# Designing a nanobody against the charged helices of RaiA

How can a binder grip a surface that water already solvates well? The site on ribosome-associated translation inhibitor RaiA, from an Acidobacteriota bacterium, is mostly helical and mixes many acidic side chains with arginines, histidines and a few nonpolar residues. Burying a charge costs hydration, which new interactions must repay.

Target sequence: MTSGGGQPVRLNLTGRHVSISEELHALVEAQVERVDRIMKDSAVSARVVLDLEGGRHCVDVKVHAREDHILPGAAEAESWDASLHAAFDKVLHQAHTVKGKWESRNRRGAKAGAVPGKPPETATA

Starting nanobody: QVQLQESGGGLVQPGGSLRLSCAASGSDLDIYLMGWYRQPPGKQREWVATITSGGIAYYADSVKGRFAISRDNAKNTVYLQMNDLKPEDTAVYYCNAQSSFLPSWGQGTQVTVSS

Predicted starting complex, target first:
């Protein structure tokens, strides 16, 4: 099966008070793939900051999408799996909202040839 | 919760091959990530490979080129094809799945590589 031809989402991953192991990097990449799948090439890049503070696994995500939409997500949990999932779920919720706006705009464009019903009503009697 | 069942482990000679399977079932099958970990005798668990629901695979350096992870979404099953097995691959292999809840783990399947 051939993969779609879009460009991969560019990932910028930073660790604060935590080293990024191969496993942790793979977990982040898997979450970025979730975003890429939903947004179907509308996501351009993802900035992910991981911070381990007092046992709390803190994640801050910003996904840059087309038309300069920025989709933030942040979460804390007791494991990287849980905090990454929660942060990216917030991103995906916003991604669905943004897609809805694009699809609504496209529907208006597709109806450009349709004639509105009646002319504007004037103050004539 | 997701329940996981591993199979396919066994005894094999160096240079041999095995194929591990892990079937997922349960009431919540929104599984976006599946993977394999292993615990060699007397050592800590280590990551082996991970695959996304879209089929993108990641591997630990120690197994690249020898192991291949794949996934059958229709069966909710992940596979680990292990080729050119070496004694250092001897371990209990655990399947892992991630969904909307905390990660789920299988009970493990023993792989032993010895002459």
């Amino acid at each position: 099966m051939t993969s779609g031809g879009g460009q991969p989402v560019r990932l910028n991953l930073t660790g604060r008070h935590v080293s990024i192991s191969e496993e942790l990097h793979a977990l982040v990449e898997a979450q970025v793939e979730r975003v890429d799948r939903i947004m179907k090439d509308s996501a351009v890049s993802a900035r992910v900051v991981l911070d381990l503070e007092g046992g709390r696994h803190c994640v801050d995500v910003k996904v840059h999408a087309r038309e300069d939409h920025i989709l933030p997500g942040a979460a804390e949990a007791e494991s990287w799996d849980a905090s990454l999932h929660a942060a990216f779920d917030k991103v995906l919720h916003q991604a669905h909202t943004v897609k809805g706006k694009w699809e609504s705009r496209n529907r208006r464009g597709a109806k450009a040839g349709a004639v509105p019903g009646k002319p504007p009503e004037t103050a004539t009697a | 919760q997701v329940q996981l069942q591993e199979s396919g482990g066994g005894l094999v000679q160096p240079g041999g091959s095995l194929r591990l399977s892990c079937a997922a079932s349960g009431s919540d099958l929104d599984i976006y990530l599946m993977g394999w970990y292993r615990q060699p005798p007397g050592k800590q668990r280590e990551w082996v490979a991970t695959i996304t629901s879209g089929g993108i695979a990641y591997y630990a350096d120690s197994v690249k080129g020898r192991f291949a992870i794949s996934r059958d979404n229709a069966k909710n099953t992940v596979y680990l094809q292990m080729n050119d097995l070496k004694p250092e691959d001897t371990a209990v292999y655990y399947c892992n799945a991630q969904s909307s809840f905390l990660p789920s783990w299988g009970q493990g399947t023993q792989v032993t590589v010895s002459s």

All structures and outcomes here are computed predictions, not measurements. Numbering is sequential along each chain and follows no antibody scheme. Every substitution is in the nanobody, and each variant is built on the running best, initially the starting design.

## G54P + Y58F + S100N

In CDR2, Gly54 grazes target Glu33 and Arg37, and Tyr58 rests on target Ala26 and Glu29. Ser100 in CDR3 brushes target His85. What do proline, phenylalanine and asparagine do in their places?

Result: The predicted loss is large. No reliable pose emerges, so contacts cannot show which substitution is responsible.

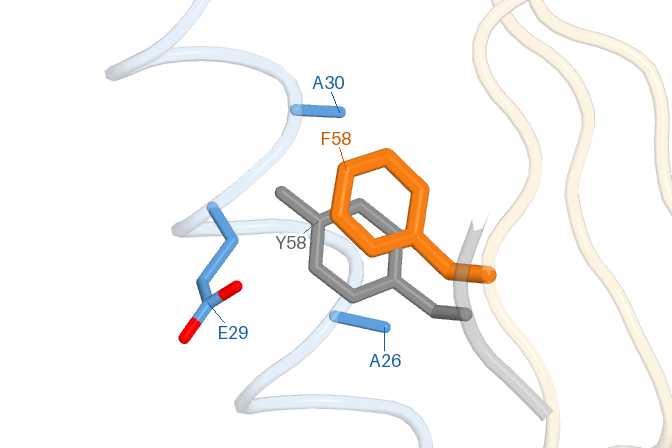
Y58F beside target Ala26, Glu29 and Ala30, with the old side chain gray, the new one orange and target residues blue. The close-ups each come from a single predicted structure, whose polar contacts are dashed; some don't hold up in repeat predictions, and the text doesn't count them.

## Y32L + L102W

Tyr32 in CDR1 lies against target Arg34 and His85, while Leu102 in CDR3 has no consistent partner. What if the first becomes leucine and the second tryptophan?

Result: The variant scores below the running best and cannot be placed with confidence. Losing the tyrosine's packing may matter, as may the tryptophan's bulk.

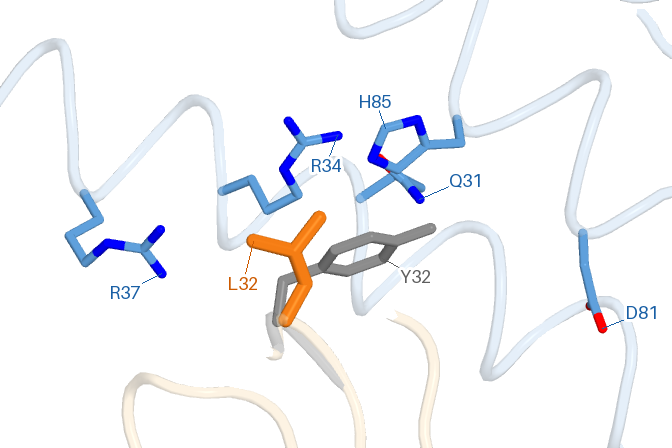
Y32L laid onto the earlier design's pose, near target Gln31, Arg34 and His85.

## Y32D + G54L + S100G

Tyr32 meets target Arg34 and His85, Gly54 skims target Glu33 and Arg37, and Ser100 just reaches target His85. How do aspartate, leucine and glycine fare?

Result: They score far below the running best. With no dependable pose, the cause remains open.

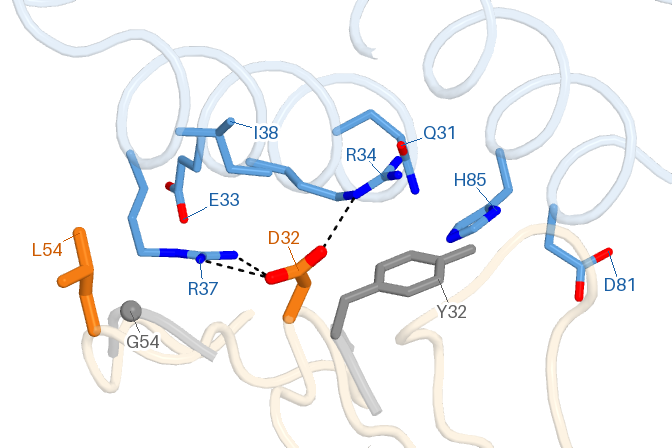
Y32D + G54L among target Glu33, Arg34, Arg37 and His85.

## D30I + S100K

Asp30 in CDR1 makes no lasting contact, and Ser100 only brushes target His85. What follows from isoleucine and lysine here?

Result: A predicted gain makes this the running best. Ile30 still lacks a steady partner and Lys100 hardly meets target His85, so contacts do not explain it. Both substitutions make the nanobody's net charge more positive, which may suit an acidic site.

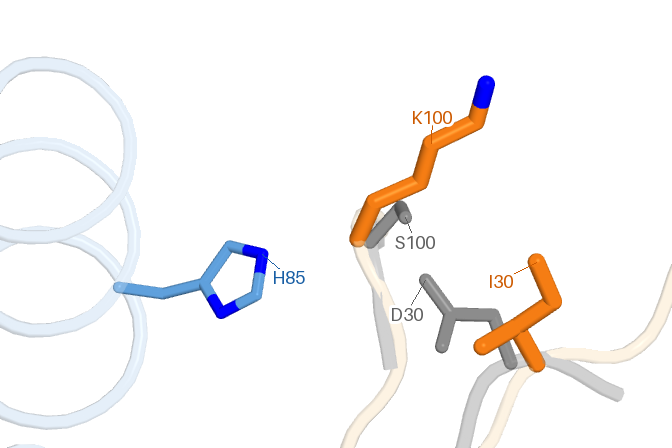
D30I + S100K, shown with target His85.

## T52K + I56H + K100L

In CDR2, Thr52 sits on target Ala30 and Ile56 on target Glu33, while Lys100 in CDR3 grazes target His85. What happens with lysine, histidine and leucine, respectively?

Result: The variant falls far below the running best, and its placement is uncertain. One possibility is that lysine is too long for the space at position 52.

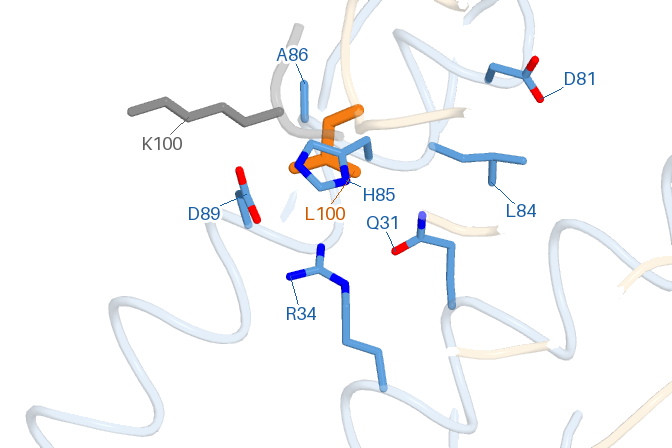
K100L laid onto the earlier design's pose, near target Asp81, His85 and Asp89.

## S53T + Y59F + K100L

Ser53 and Tyr59 in CDR2 lightly touch target Arg37 and Glu22, respectively, as Lys100 does target His85. How does a less polar set of threonine, phenylalanine and leucine compare?

Result: It brings a large predicted loss and no trustworthy pose. K100L is shared with the previous variant, but neither isolates it.

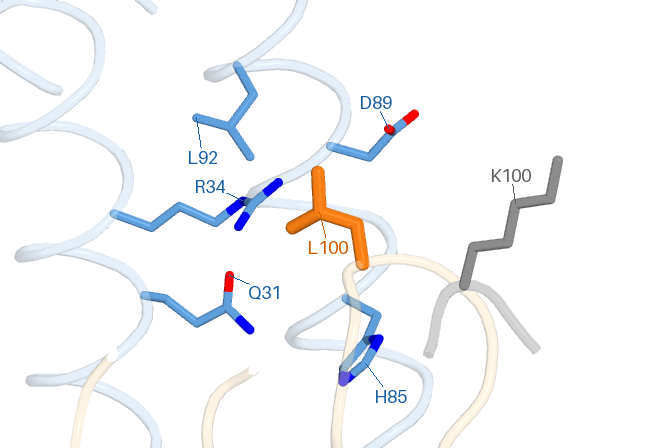
K100L with target Arg34, His85 and Asp89.

## L33M + S99N

Leu33 in CDR1 covers target Ala30, and Ser99 in CDR3 now only skims target His85. What comes of methionine and asparagine?

Result: The pair scores far below the running best, with no settled pose. Flexible methionine may fit the alanine surface less well than leucine, though Asn99 could also be responsible.

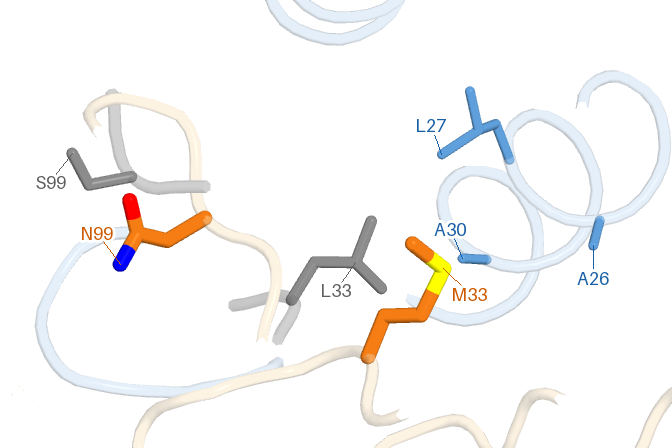
L33M + S99N, shown with target Ala26, Leu27 and Ala30.

## I56K + Y58F

Ile56 leans on target Glu33, and Tyr58 spans target Ala26, Glu29 and Ala30. What if lysine adds a charge and phenylalanine drops the hydroxyl?

Result: This variant scores above the running best and replaces it. Both new side chains keep the old contacts, and binder Thr52 gains a hydrogen bond to target Glu33. Lysine plausibly suits the nearby glutamates, although the two effects are not separated.

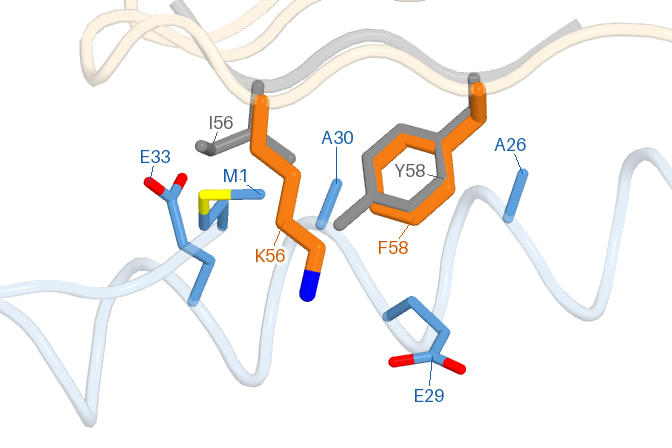
I56K + Y58F beside target Ala26, Glu29, Ala30 and Glu33.

## Y32D + G54R + Q98R

Tyr32 now hydrogen-bonds to target Gln31 and contacts target His85. Gly54 grazes target Glu33 and Arg37, and Gln98 in CDR3 rests on target Asp81. What do an aspartate and two arginines do?

Result: They give a predicted gain and are carried forward. In a shifted pose, Asp32 lies against target Arg34 and forms a salt bridge with target Arg37. Arg54 makes a backbone hydrogen bond to target Glu33 and salt bridges with target Asp36 and Asp41. Arg98 meets target Leu27 and pairs with target Asp81.

Elsewhere, binder Leu33 reaches target Leu27 and binder Ser53 bonds to target Glu33, while some contacts disappear, including binder Trp47 with target Ala26. Matching charges probably drives the gain. Y32D also appears in an earlier large loss, so its value may depend on its companions.

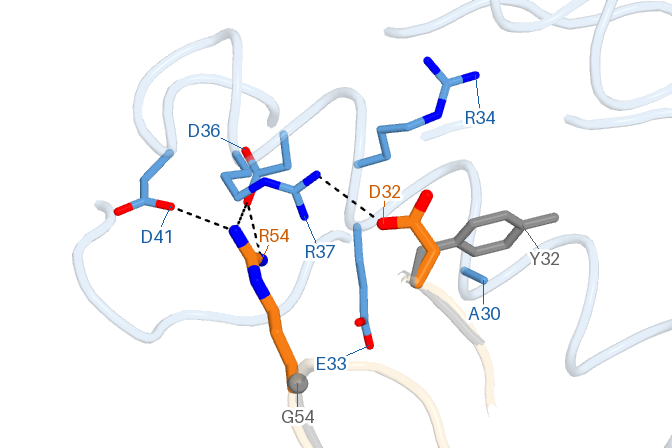
Y32D + G54R, with the old binder laid onto the new pose, near target Arg34, Asp36, Arg37 and Asp41.

## R98Y + F101D

Arg98 touches target Leu27 and pairs with target Asp81, while Phe101 in CDR3 brushes target His85. How do tyrosine and aspartate compare?

Result: They score far below the running best. Tyr98 keeps the leucine contact but loses the salt bridge, and Asp101 lies against target His85. Removing a positive charge and adding a negative one probably suits the region around target Asp81 poorly.

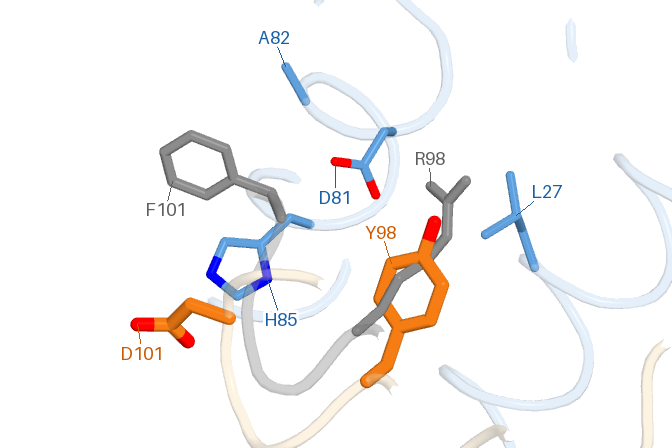
R98Y + F101D near target Leu27, Asp81, Ala82 and His85.

## L33E + T52R + R98E

Leu33 covers target Ala26, Leu27 and Ala30. Thr52 contacts target Glu29 and Ala30 and bonds to target Glu33, and Arg98 pairs with target Asp81. What if they become glutamate, arginine and glutamate?

Result: A large predicted loss follows, without a reliable pose. Likely liabilities include a charge on the nonpolar patch, crowding at position 52 and an acid facing target Asp81.

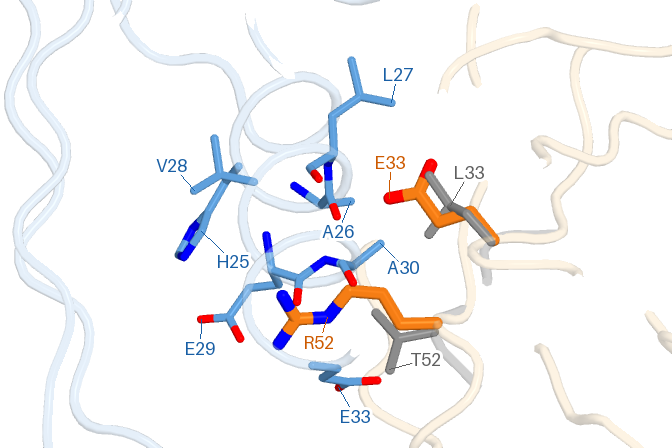
L33E + T52R laid onto the earlier design's pose, near target Ala26, Leu27, Ala30 and Glu33.

## F58L + F101Y

Phe58 lies across target His25, Ala26 and Glu29, and Phe101 skims target His85. What is the effect of leucine and tyrosine?

Result: The score drops far below the running best. Leu58 retains only target Ala26, and Tyr101 has no steady partner. The pose shifts, binder Asp32 loses its salt bridge, and binder Asp61 approaches the like charge of target Glu22. The broad ring at position 58 may help hold the orientation.

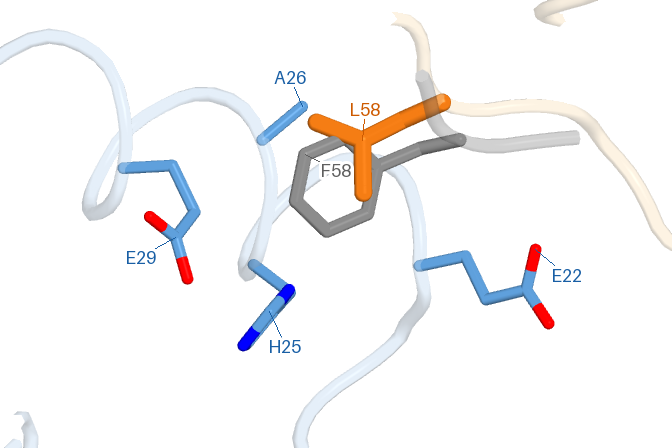
F58L beside target Glu22, His25, Ala26 and Glu29.

## L33V + R98I

Leu33 spans target Ala26, Leu27 and Ala30, while Arg98 engages target Leu27 and Asp81. How do the branched side chains of valine and isoleucine fare?

Result: The predicted loss is large. Val33 reaches only target Ala30, and Ile98 rests on target His85. Neither touches target Leu27 and the salt bridge is gone, which together may explain the drop.

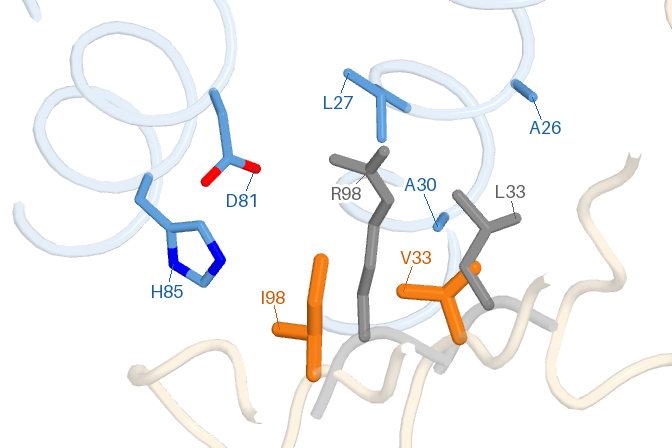
L33V + R98I with target Leu27, Ala30, Asp81 and His85.

## R54G + F58Y

Arg54 bonds to target Glu33 and pairs with target Asp36 and Asp41, and Phe58 covers target His25, Ala26 and Glu29. What if both revert to the starting residues?

Result: The reversion scores below the running best. Gly54 keeps the backbone hydrogen bond but cannot form salt bridges, and Tyr58 loses contact with target Glu29. Either change could contribute.

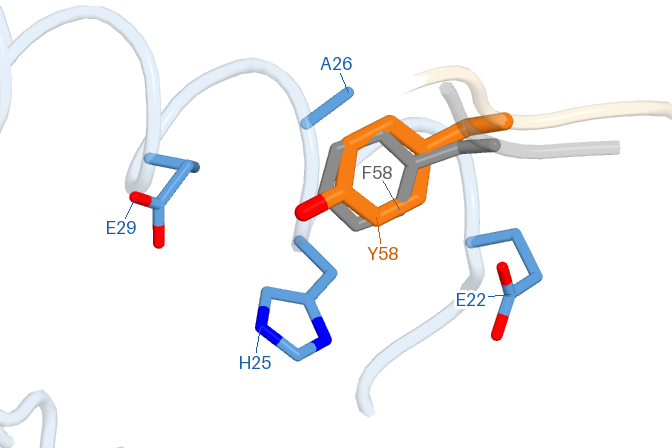
F58Y beside target Glu22, His25, Ala26 and Glu29.

## T52H + Y59H

Thr52 nestles against target Glu29 and Ala30 and bonds to target Glu33, whereas Tyr59 just reaches target Glu22. What do two histidines do?

Result: They produce a large predicted loss. His52 touches only target Ala30, and His59 has no consistent contact. Binder Asp32 loses its salt bridge and binder Ser53 its bond to target Glu33, suggesting that a ring at position 52 disturbs its neighbours.

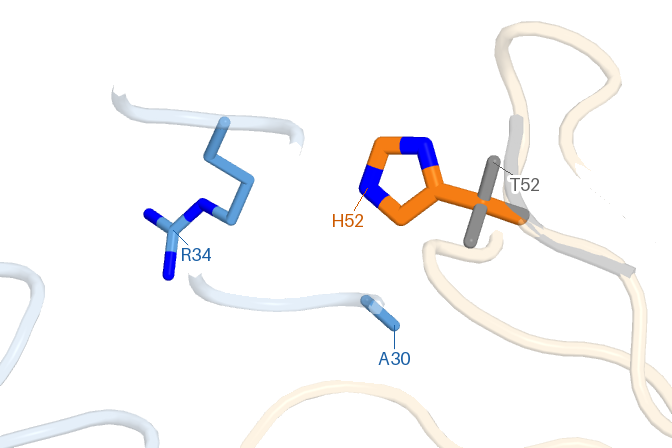
T52H, with the old binder laid onto the new pose, near target Ala30 and Arg34.

## R98H + K100G

Arg98 rests on target Leu27 and pairs with target Asp81, and Lys100 grazes target His85. What happens when histidine and glycine replace these charges?

Result: The variant scores above the running best and takes its place. His98 keeps the leucine contact and hydrogen-bonds to target Asp81, while Gly100 lightly touches target Asp81 and His85. Binder Asp32 adds a salt bridge with target Arg34, and binder Phe101 settles on target Ala82. A compact polar partner and a flexible glycine may let CDR3 seat better, so local fit appears to matter more than net charge.

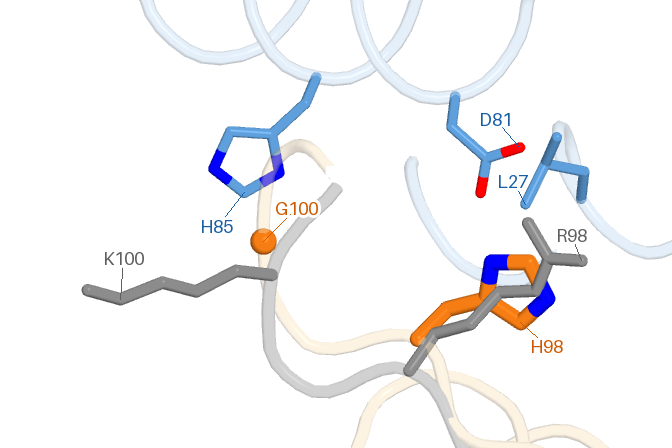
R98H + K100G near target Leu27, Asp81 and His85.

## L33V + T52V + G100A

Leu33 covers target Ala26, Leu27 and Ala30, Thr52 bonds to target Glu33, and Gly100 skims target Asp81 and His85. How do two valines and an alanine compare?

Result: They land far below the running best. Val33 again reaches only target Ala30, and Val52 touches target Glu33 without a hydrogen bond. Ala100 gains a backbone hydrogen bond to target His85, but the salt bridges to target Arg34 and Asp41 disappear. Shorter reach at position 33 and the missing hydroxyl at 52 are plausible causes.

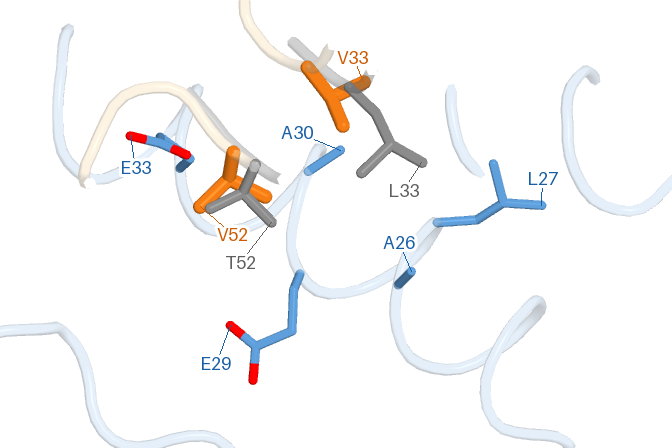
L33V + T52V beside target Ala26, Leu27, Ala30 and Glu33.

## L33E + T50S + R54N

Leu33 sits on target Ala26, Leu27 and Ala30, Thr50 in CDR2 brushes target Ala26, and Arg54 pairs with target Asp36 and Asp41. What comes of glutamate, serine and asparagine?

Result: The predicted loss is large and the pose unresolved. Charging the nonpolar contact and removing the arginine's salt bridges could both contribute.

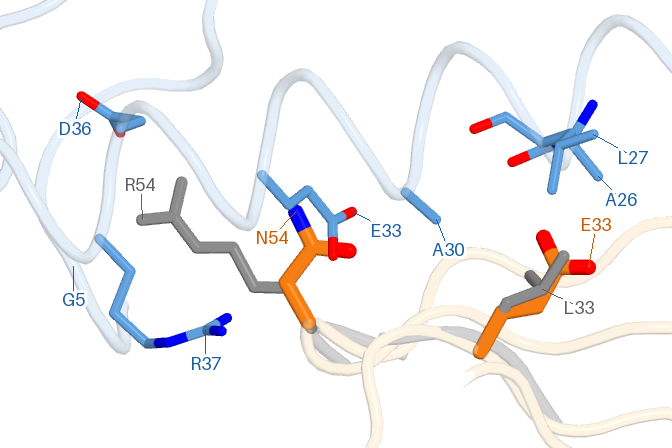
L33E + R54N laid onto the earlier design's pose, near target Leu27, Ala30, Glu33 and Asp36.

## What does this target want from a binder?

The overall best is the R98H + K100G variant, which scores far above the start and has a confidently predicted interface. It carries D30I + Y32D + G54R + I56K + Y58F + Q98H + S100G.

Final nanobody: QVQLQESGGGLVQPGGSLRLSCAASGSDLIIDLMGWYRQPPGKQREWVATITSRGKAFYADSVKGRFAISRDNAKNTVYLQMNDLKPEDTAVYYCNAHSGFLPSWGQGTQVTVSS

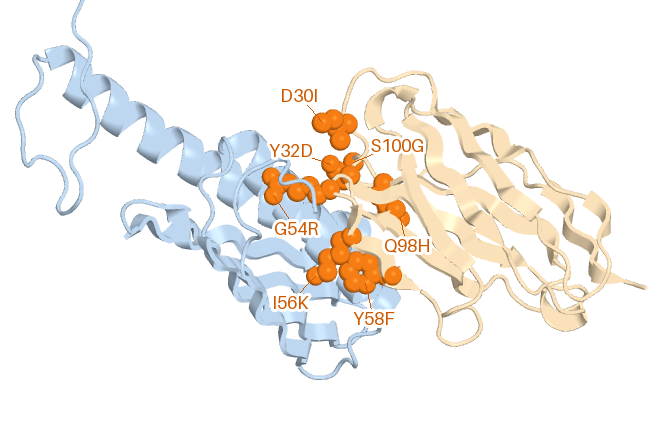
The whole final complex, with the target pale blue, the binder pale orange and side chains that differ from the start as orange spheres.

Because substitutions always come in groups, preferences at single positions are inferences. At the centre, the predictions favor leucine at binder position 33, covering target Ala26, Leu27 and Ala30, and phenylalanine at 58, across target His25, Ala26 and Glu29. Small hydroxyl-bearing residues at 52 and 53 supply hydrogen bonds to target Glu33. Framework Tyr37 and Trp47, never varied, both contact target Glu23.

Around that centre, the predictions favor locally matched charges: aspartate at 32 for target Arg34 and Arg37, arginine at 54 for target Asp36 and Asp41, and lysine at 56 for target Glu29. In CDR3 they favor a residue at 98 that touches target Leu27 and bonds to target Asp81, best seen as histidine with glycine at 100. Binder Phe101 then covers target Ala82, His85 and Ala86.

The predictions argue against shortening or charging Leu33, enlarging Thr52 or removing its hydroxyl, giving up the ring at 58 or the arginine at 54, and placing an acidic or purely nonpolar side chain at 98.